Client: The target is a winged helix-turn-helix domain-containing protein from Bacteroides.

Target sequence: MEIHLANLRYVYDSHEFYVDDRKIQVRPQSASLLLLFLKAPYYTVTKEEIISSLWRQGDSNAGDRVRRALSDLRAFFRENSVNLSIESSGYVHSLAVLKR

Starting antibody Fv: VH: EVKLEESGGGLVQPGGSMKLSCAASGFTLSDYPMNWVRQSPEKGLEWVAEIGNAANAGAIYYAESVKERFTILRDDSKSSVYLQMNSLRAEDTGIYYCSRLPIKITEGRYIFMDVWGAGTTVTVSS VL: DIQMTQSPTSLSASVGETVTITCRTSENLLFGLTWYQQKQGKSPQVLVYNNKYLADGVPSRFSGSGSGTQYSLKINSLQPEDFGTYYCQHMVFFLSTFGGGTKLEIK

Computed backbone of the complex, before any changes:
């Protein structure tokens, strides 16, 4: 099974990511966060879902860790020319396909 | 009134083909991902296929048991979802439901199939 | 795929009794667990979503609980309308898995 979004492709059985059909390496945390988005309906997740998926427990620093993880994933999109952005509104975050 | 109505079921021989239809009314079909779920006495409820709307990039997914034999389709202008079934087998026998996936994104997540049709029966037998 | 194991497969109980149905999963669930009720000859209807929240119109005698790989549906003070089949479900966008069902019958 493969998941396709914009120019990103994920191969479920091999856990491999491709951008424009080039295999890319993704840091473990960014890979986990990206997969959480791809598994979510409308590619939309909540802050609570991010915390529980990445760290299993929230604490007083969880908000800072979420912001850092999202920032790292945004940087990953820029560095690898992935045509995706992360749009945030309050407690929810969504992948959106960039228009050029 | 929000409603889903399946049709197109019946008796078919093994190896045959059949197309199911799901007519939606009372809501805008293009706003929702849609599913087919089947039911048999032996397996209970079994998810068959999902078709995303534009917000989900029109993504289509199948259960492994029906992959490459079944095709899910949507026609938002006709408020309809379809299931084309080819190379039918005895184990495909059952009641086929279409269902709607409403996704409310608030604090907490609501993922469930909130509207189901009454079902259409498919019998695959010699 | 996530395997969903419901127990018991069937049970008999009297009106007024309290019963518990369980669902075990092969791995932790991403978006929580949903419970459906299906009465004879009807399509399924959602009962509990995200482990513990009651759907609109569901009586408070129903409650869901659990986390990780173990989940329960409890029905306090059974009523005649509660008999039927109960299914647990896990769903991500591209994959939905149902448990095998639990048939609840009048003793």

Consultant: Every structure and outcome here is a computed prediction, and none is a laboratory measurement.

Client: I number each chain sequentially, with H: for heavy, L: for light and no prefix for the target. Does the first step, H:Arg109 to Lys with L:Phe31 to Gln, give the target a stronger partner?

Consultant: No, a weaker one is predicted. Neither design has a reliable placement on the target, so contacts cannot explain the loss or separate the edits. The start remains the baseline, our best design so far.

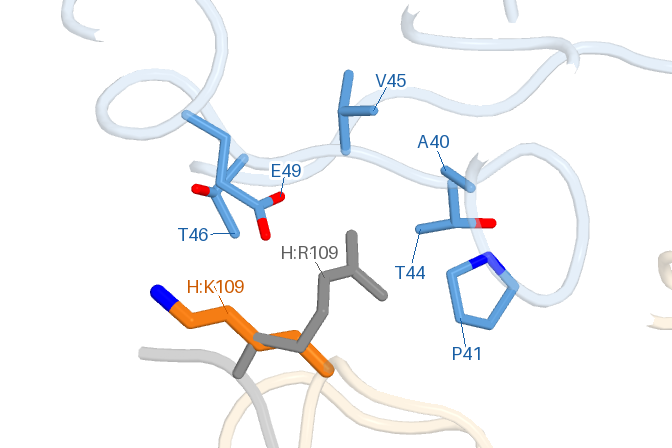
H:Arg109 to Lys, with the old side chain gray, the new one orange and target residues, including Thr44 and Glu49, blue. Dashes in these pictures mark polar contacts in a single prediction; the description keeps to bonds found in a majority of the models.

Client: So if I introduce H:Ile103 to Tyr and L:Val92 to Ile, does binding go down?

Consultant: No, predicted binding goes up, and a defined complex emerges. In CDR-H3, H:Tyr103 grazes target Tyr42, while in CDR-L3, L:Ile92 rests against Lys39. The larger side chains may fill the interface better, though neither earns the credit alone. Both enter the baseline.

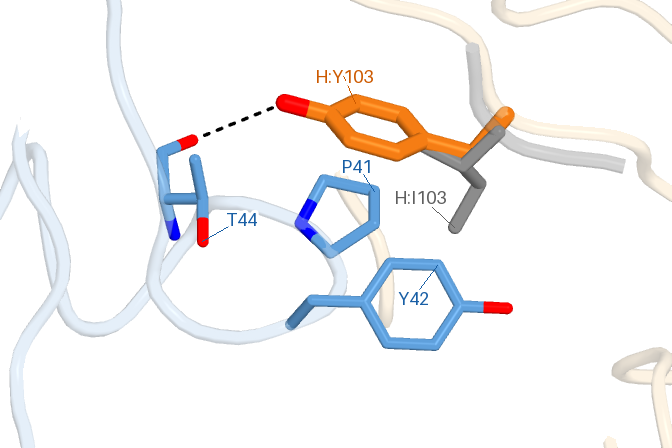
H:Ile103 to Tyr, beside target Pro41, Tyr42 and Thr44.

Client: Say what H:Pro33 to Ala with H:Arg109 to Ile does to the interaction.

Consultant: It loosens the modelled interaction greatly. In the baseline, H:Pro33 in CDR-H1 only brushes Tyr42, but H:Arg109 in CDR-H3 hydrogen-bonds to the Thr44 backbone and forms a salt bridge with Glu49. Isoleucine's side chain can do neither, which may be why the variant has no clear placement, although the alanine could contribute.

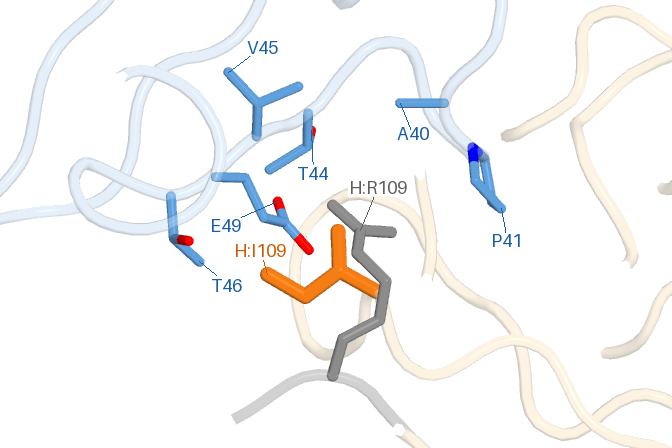
H:Arg109 to Ile, overlaid on the baseline pose near target Thr44 and Glu49.

Client: Does L:Ile92 to Thr with L:Phe94 to Asp leave binding intact?

Consultant: No, the pair is predicted to impair it. L:Ile92 lies against Lys39, and its CDR-L3 neighbor L:Phe94 against Met1, Ile3, Tyr12 and Lys39. The variant has no dependable pose. A hydroxyl and a charge may suit that largely nonpolar patch poorly, but their effects are not separated.

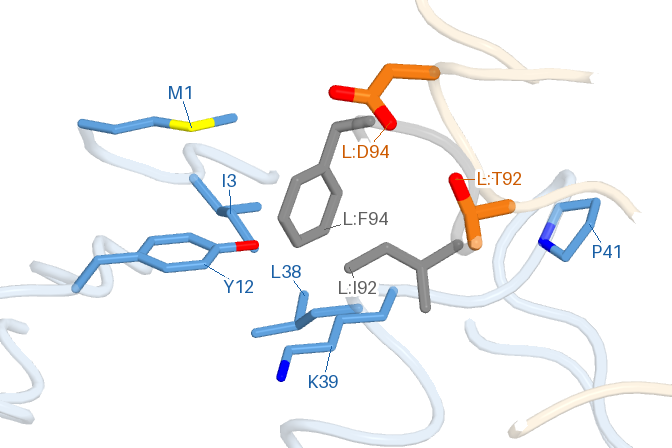
L:Ile92 to Thr and L:Phe94 to Asp, near target Met1, Ile3, Tyr12 and Lys39.

Client: Should H:Pro33 to Glu be avoided?

Consultant: Yes, computed binding drops sharply, and the placement becomes uncertain. Proline's faint contact with Tyr42 hardly explains so much. Perhaps a longer, charged side chain is difficult to accommodate beside that ring.

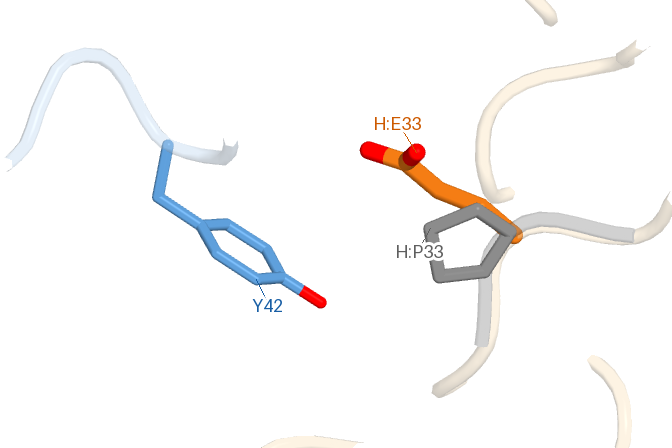
H:Pro33 to Glu, overlaid on the baseline pose beside target Tyr42.

Client: How should H:Arg109 to Thr rank against the baseline?

Consultant: Far below it in predicted binding, with no settled pose. This step isolates the arginine. Threonine is short and uncharged, so it presumably cannot reach the Thr44 backbone or replace the salt bridge to Glu49.

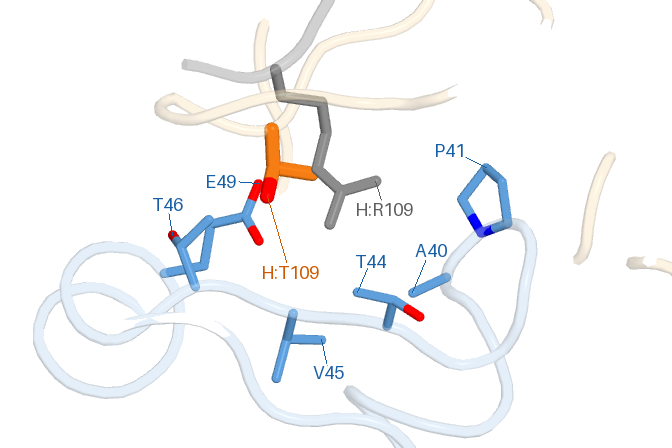
H:Arg109 to Thr, overlaid on the baseline pose near target Thr44 and Glu49.

Client: Could you check whether L:Ser96 to Trp makes a stronger partner?

Consultant: Yes, a stronger one is predicted, and it becomes the baseline. Neither side chain at this CDR-L3 position touches the target steadily, but the pose shifts. L:Glu27 gains a hydrogen bond to Tyr12, and L:Phe31 and L:Met91 settle against Pro41. In exchange, H:Ala55 leaves Tyr42, H:Asn56 loses its hydrogen bond to that residue's backbone, and H:Tyr61 leaves Met1. The bulky ring probably acts indirectly, by changing how the loops sit.

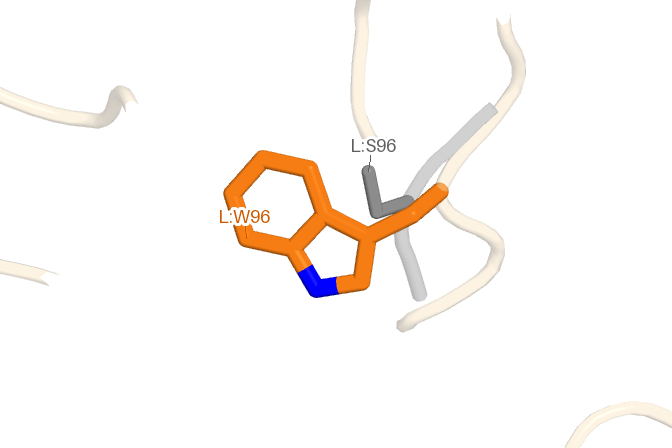
L:Ser96 to Trp, with the old binder overlaid on the new pose and no target residue close enough to draw.

Client: If I introduce L:Leu95 to Phe, does binding go down?

Consultant: Yes, it drops steeply in the prediction. This CDR-L3 leucine only skims Met1, and the variant cannot be placed reliably. The contacts leave the loss unexplained, though a rigid ring might crowd the loop.

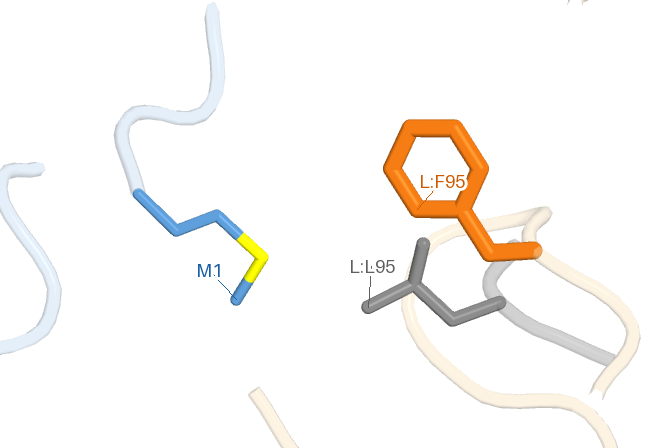
L:Leu95 to Phe, near target Met1.

Client: What does L:Leu30 to Phe do to the interaction?

Consultant: Nothing notable; the modelled interaction holds. This CDR-L1 position trades contact with Lys39 for Leu36 and Ser53, apparently an even exchange. The baseline keeps leucine.

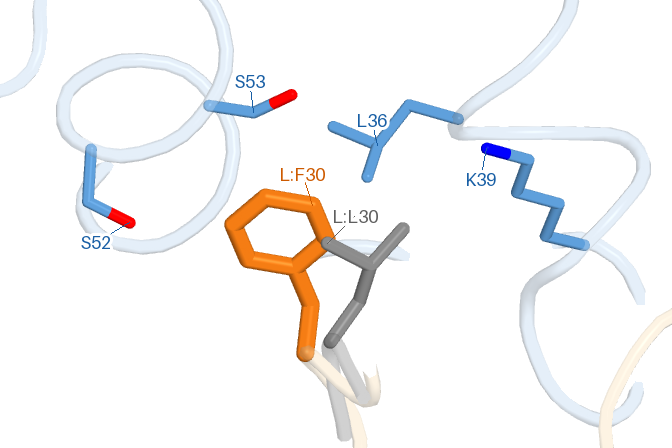
L:Leu30 to Phe, among target Leu36, Lys39, Ser52 and Ser53.

Client: Is binding intact after L:Glu27 to Asp with L:Phe93 to Asp?

Consultant: No, it is predicted to suffer badly, with no trustworthy pose. In the baseline, L:Glu27 in CDR-L1 hydrogen-bonds to Tyr12. L:Phe93 in CDR-L3 nestles among Met1, Ile3, Tyr10, Tyr12, Leu38 and Lys39, and its backbone hydrogen-bonds to that of Lys39. Burying a carboxylate there is probably costly, but shortening L:Glu27 may also hurt.

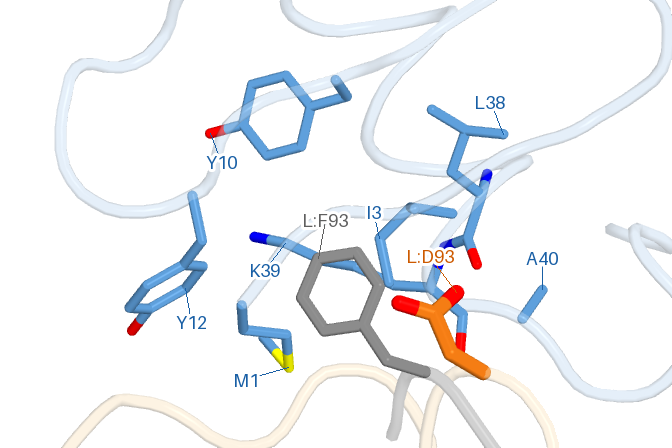
L:Phe93 to Asp, overlaid on the baseline pose near target Ile3, Tyr10, Tyr12 and Leu38.

Client: Should I avoid H:Arg109 to Tyr?

Consultant: Yes, expected binding falls a long way, and no clear pose remains. Tyrosine is large and can donate a hydrogen bond, yet that seems insufficient. Engaging both Thr44 and Glu49 likely takes arginine's flexible reach and charged, branched tip.

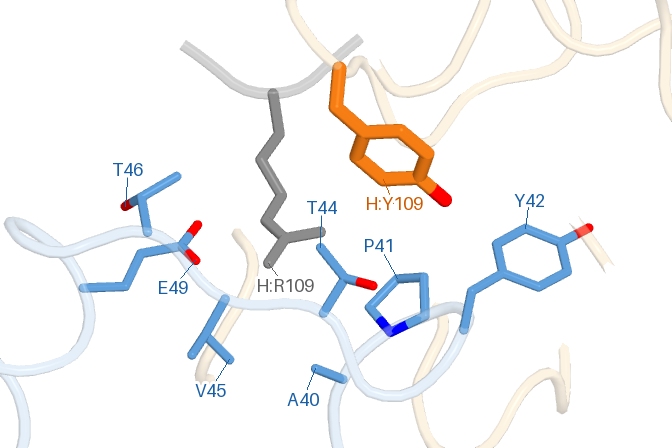
H:Arg109 to Tyr, overlaid on the baseline pose near target Thr44 and Glu49.

Client: Where does L:Phe94 to Gln rank against the baseline?

Consultant: Far above it in predicted binding, so the edit is carried forward. In the shifted pose, phenylalanine lies against Pro41, Tyr42 and Tyr43. Glutamine keeps the Tyr43 contact and hydrogen-bonds to the backbone of Leu38, Ala40 and Tyr42, while L:Ile2 gains contact with Tyr12. The neutral amide probably satisfies backbone groups that a ring cannot. Aspartate, seen earlier alongside another edit and before the shift, is shorter and has no side-chain donor.

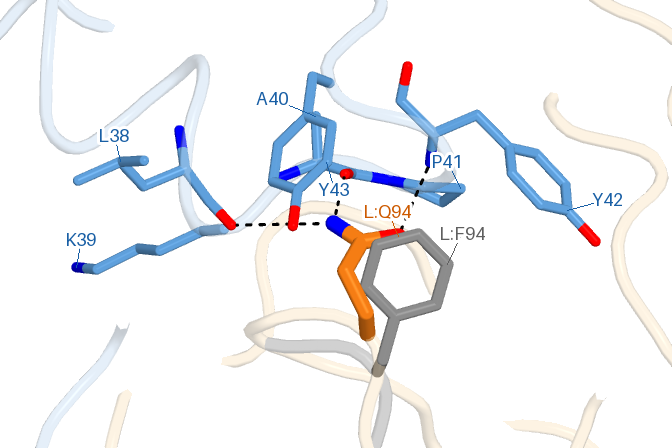
L:Phe94 to Gln, beside target Leu38 through Tyr43.

Client: Does H:Ile105 to Val give the target a stronger partner?

Consultant: No, an equivalent one is predicted. Isoleucine in CDR-H3 touches Thr44, Val45, Thr46 and Val92, whereas valine reaches only Thr44. The extra packing appears to add little, though isoleucine stays.

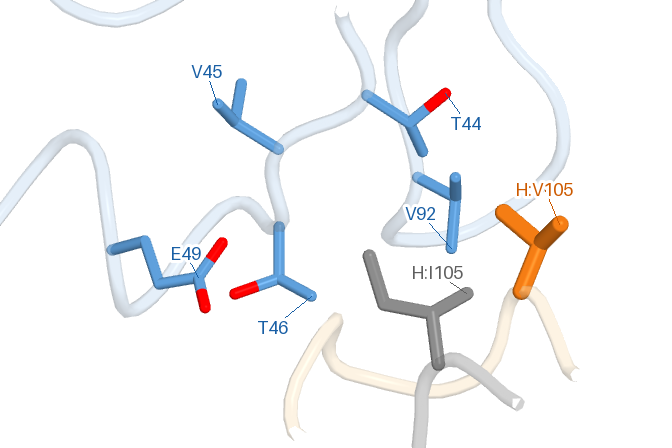
H:Ile105 to Val, near target Thr44, Val45, Thr46 and Val92.

Client: And with H:Pro33 to Val, does binding go down?

Consultant: No, computed binding holds steady. Proline now sits against Tyr42, and valine touches it lightly. Together with the glutamate result, this suggests that being compact and nonpolar matters more than the proline ring itself. The baseline is unchanged.

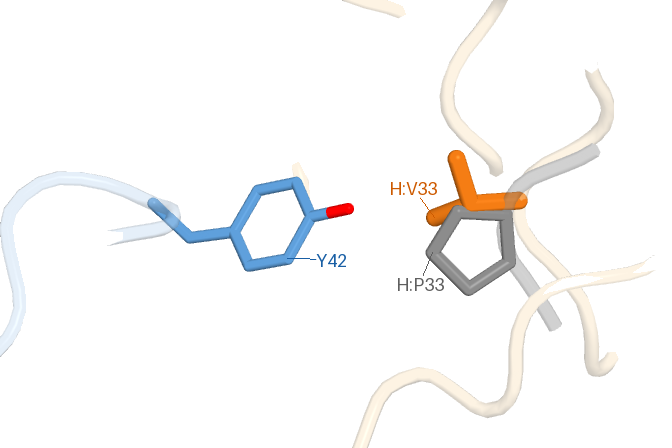
H:Pro33 to Val, beside target Tyr42.

Client: Tell me what H:Asn56 to Asp does to the interaction.

Consultant: Very little, according to the prediction. This CDR-H2 residue loses its packing against Tyr42, while L:Asp1 is no longer close to the like-charged target Asp13. Those changes may cancel, or both may be minor. Asparagine stays.

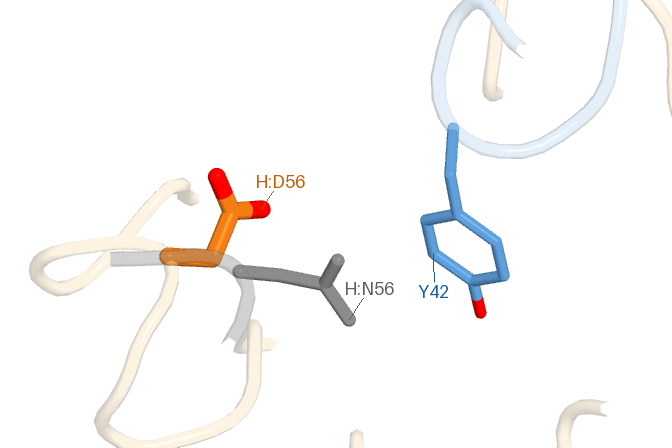
H:Asn56 to Asp, near target Tyr42.

Client: Does H:Ile111 to Met leave binding intact?

Consultant: Yes, predicted binding is essentially untouched. Either side chain at this CDR-H3 position leans on Pro41, which seems to accept both hydrophobic shapes. The edit is not kept.

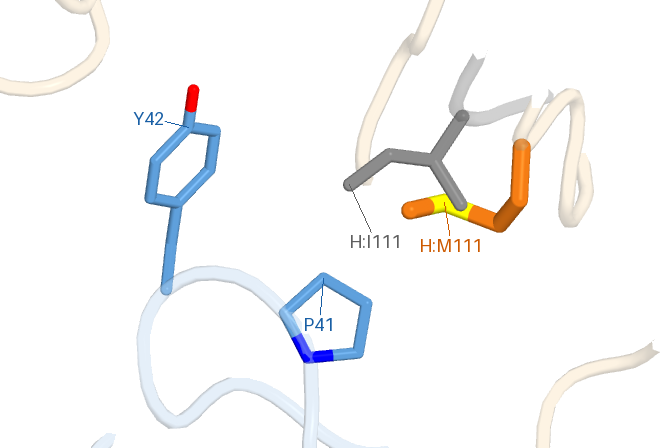
H:Ile111 to Met, beside target Pro41 and Tyr42.

Client: Should L:Phe93 to Leu be avoided?

Consultant: Yes, modelled binding drops heavily. Leucine still meets Met1, Ile3, Tyr12 and Lys39, but loses Tyr10, Leu38 and the backbone hydrogen bond to Lys39. Elsewhere, L:Ile2 leaves Tyr12, L:Asp1 parts from Asp13, and H:Ala57 picks up Val97. Hydrophobicity alone looks inadequate; the ring probably fills the pocket and holds the backbone in place.

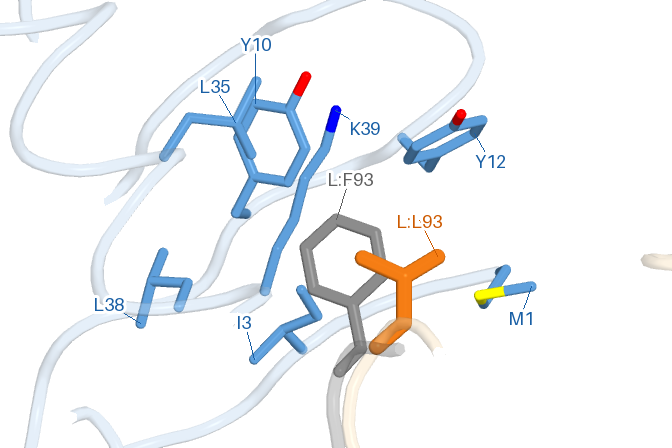
L:Phe93 to Leu, among target Met1, Ile3, Tyr10, Tyr12, Leu38 and Lys39.

Client: Which design is best overall?

Consultant: The one carrying H:Ile103 to Tyr, L:Val92 to Ile, L:Ser96 to Trp and L:Phe94 to Gln. It is predicted to bind far better than the start, with a confidently modelled interface.

Final design: VH: EVKLEESGGGLVQPGGSMKLSCAASGFTLSDYPMNWVRQSPEKGLEWVAEIGNAANAGAIYYAESVKERFTILRDDSKSSVYLQMNSLRAEDTGIYYCSRLPYKITEGRYIFMDVWGAGTTVTVSS VL: DIQMTQSPTSLSASVGETVTITCRTSENLLFGLTWYQQKQGKSPQVLVYNNKYLADGVPSRFSGSGSGTQYSLKINSLQPEDFGTYYCQHMIFQLWTFGGGTKLEIK

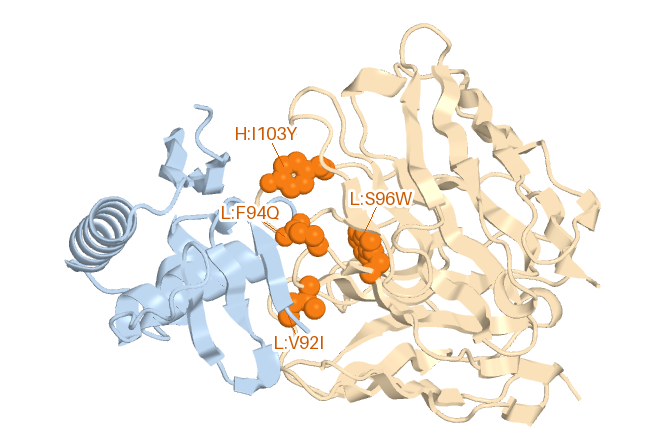
The whole final complex, with the target pale blue, the binder pale orange and side chains that differ from the start as orange spheres.

Client: What does this target want from a binder?

Consultant: The predictions favor phenylalanine at L:93 for the pocket around Tyr10, Tyr12 and Leu38, glutamine at L:94 for the backbone of Leu38, Ala40 and Tyr42, and arginine at H:109 for Thr44 and Glu49. They also favor tryptophan at L:96, apparently as indirect support, and H:Tyr103 with L:Ile92 as a pair. There is room for similar side chains at L:30, H:56, H:105 and H:111, and for valine at H:33. They argue against replacing H:Arg109, shrinking L:Phe93, or putting glutamate at H:33 or phenylalanine at L:95. Aspartate at L:93 or L:94 also looks unfavorable, though that evidence comes only from paired edits.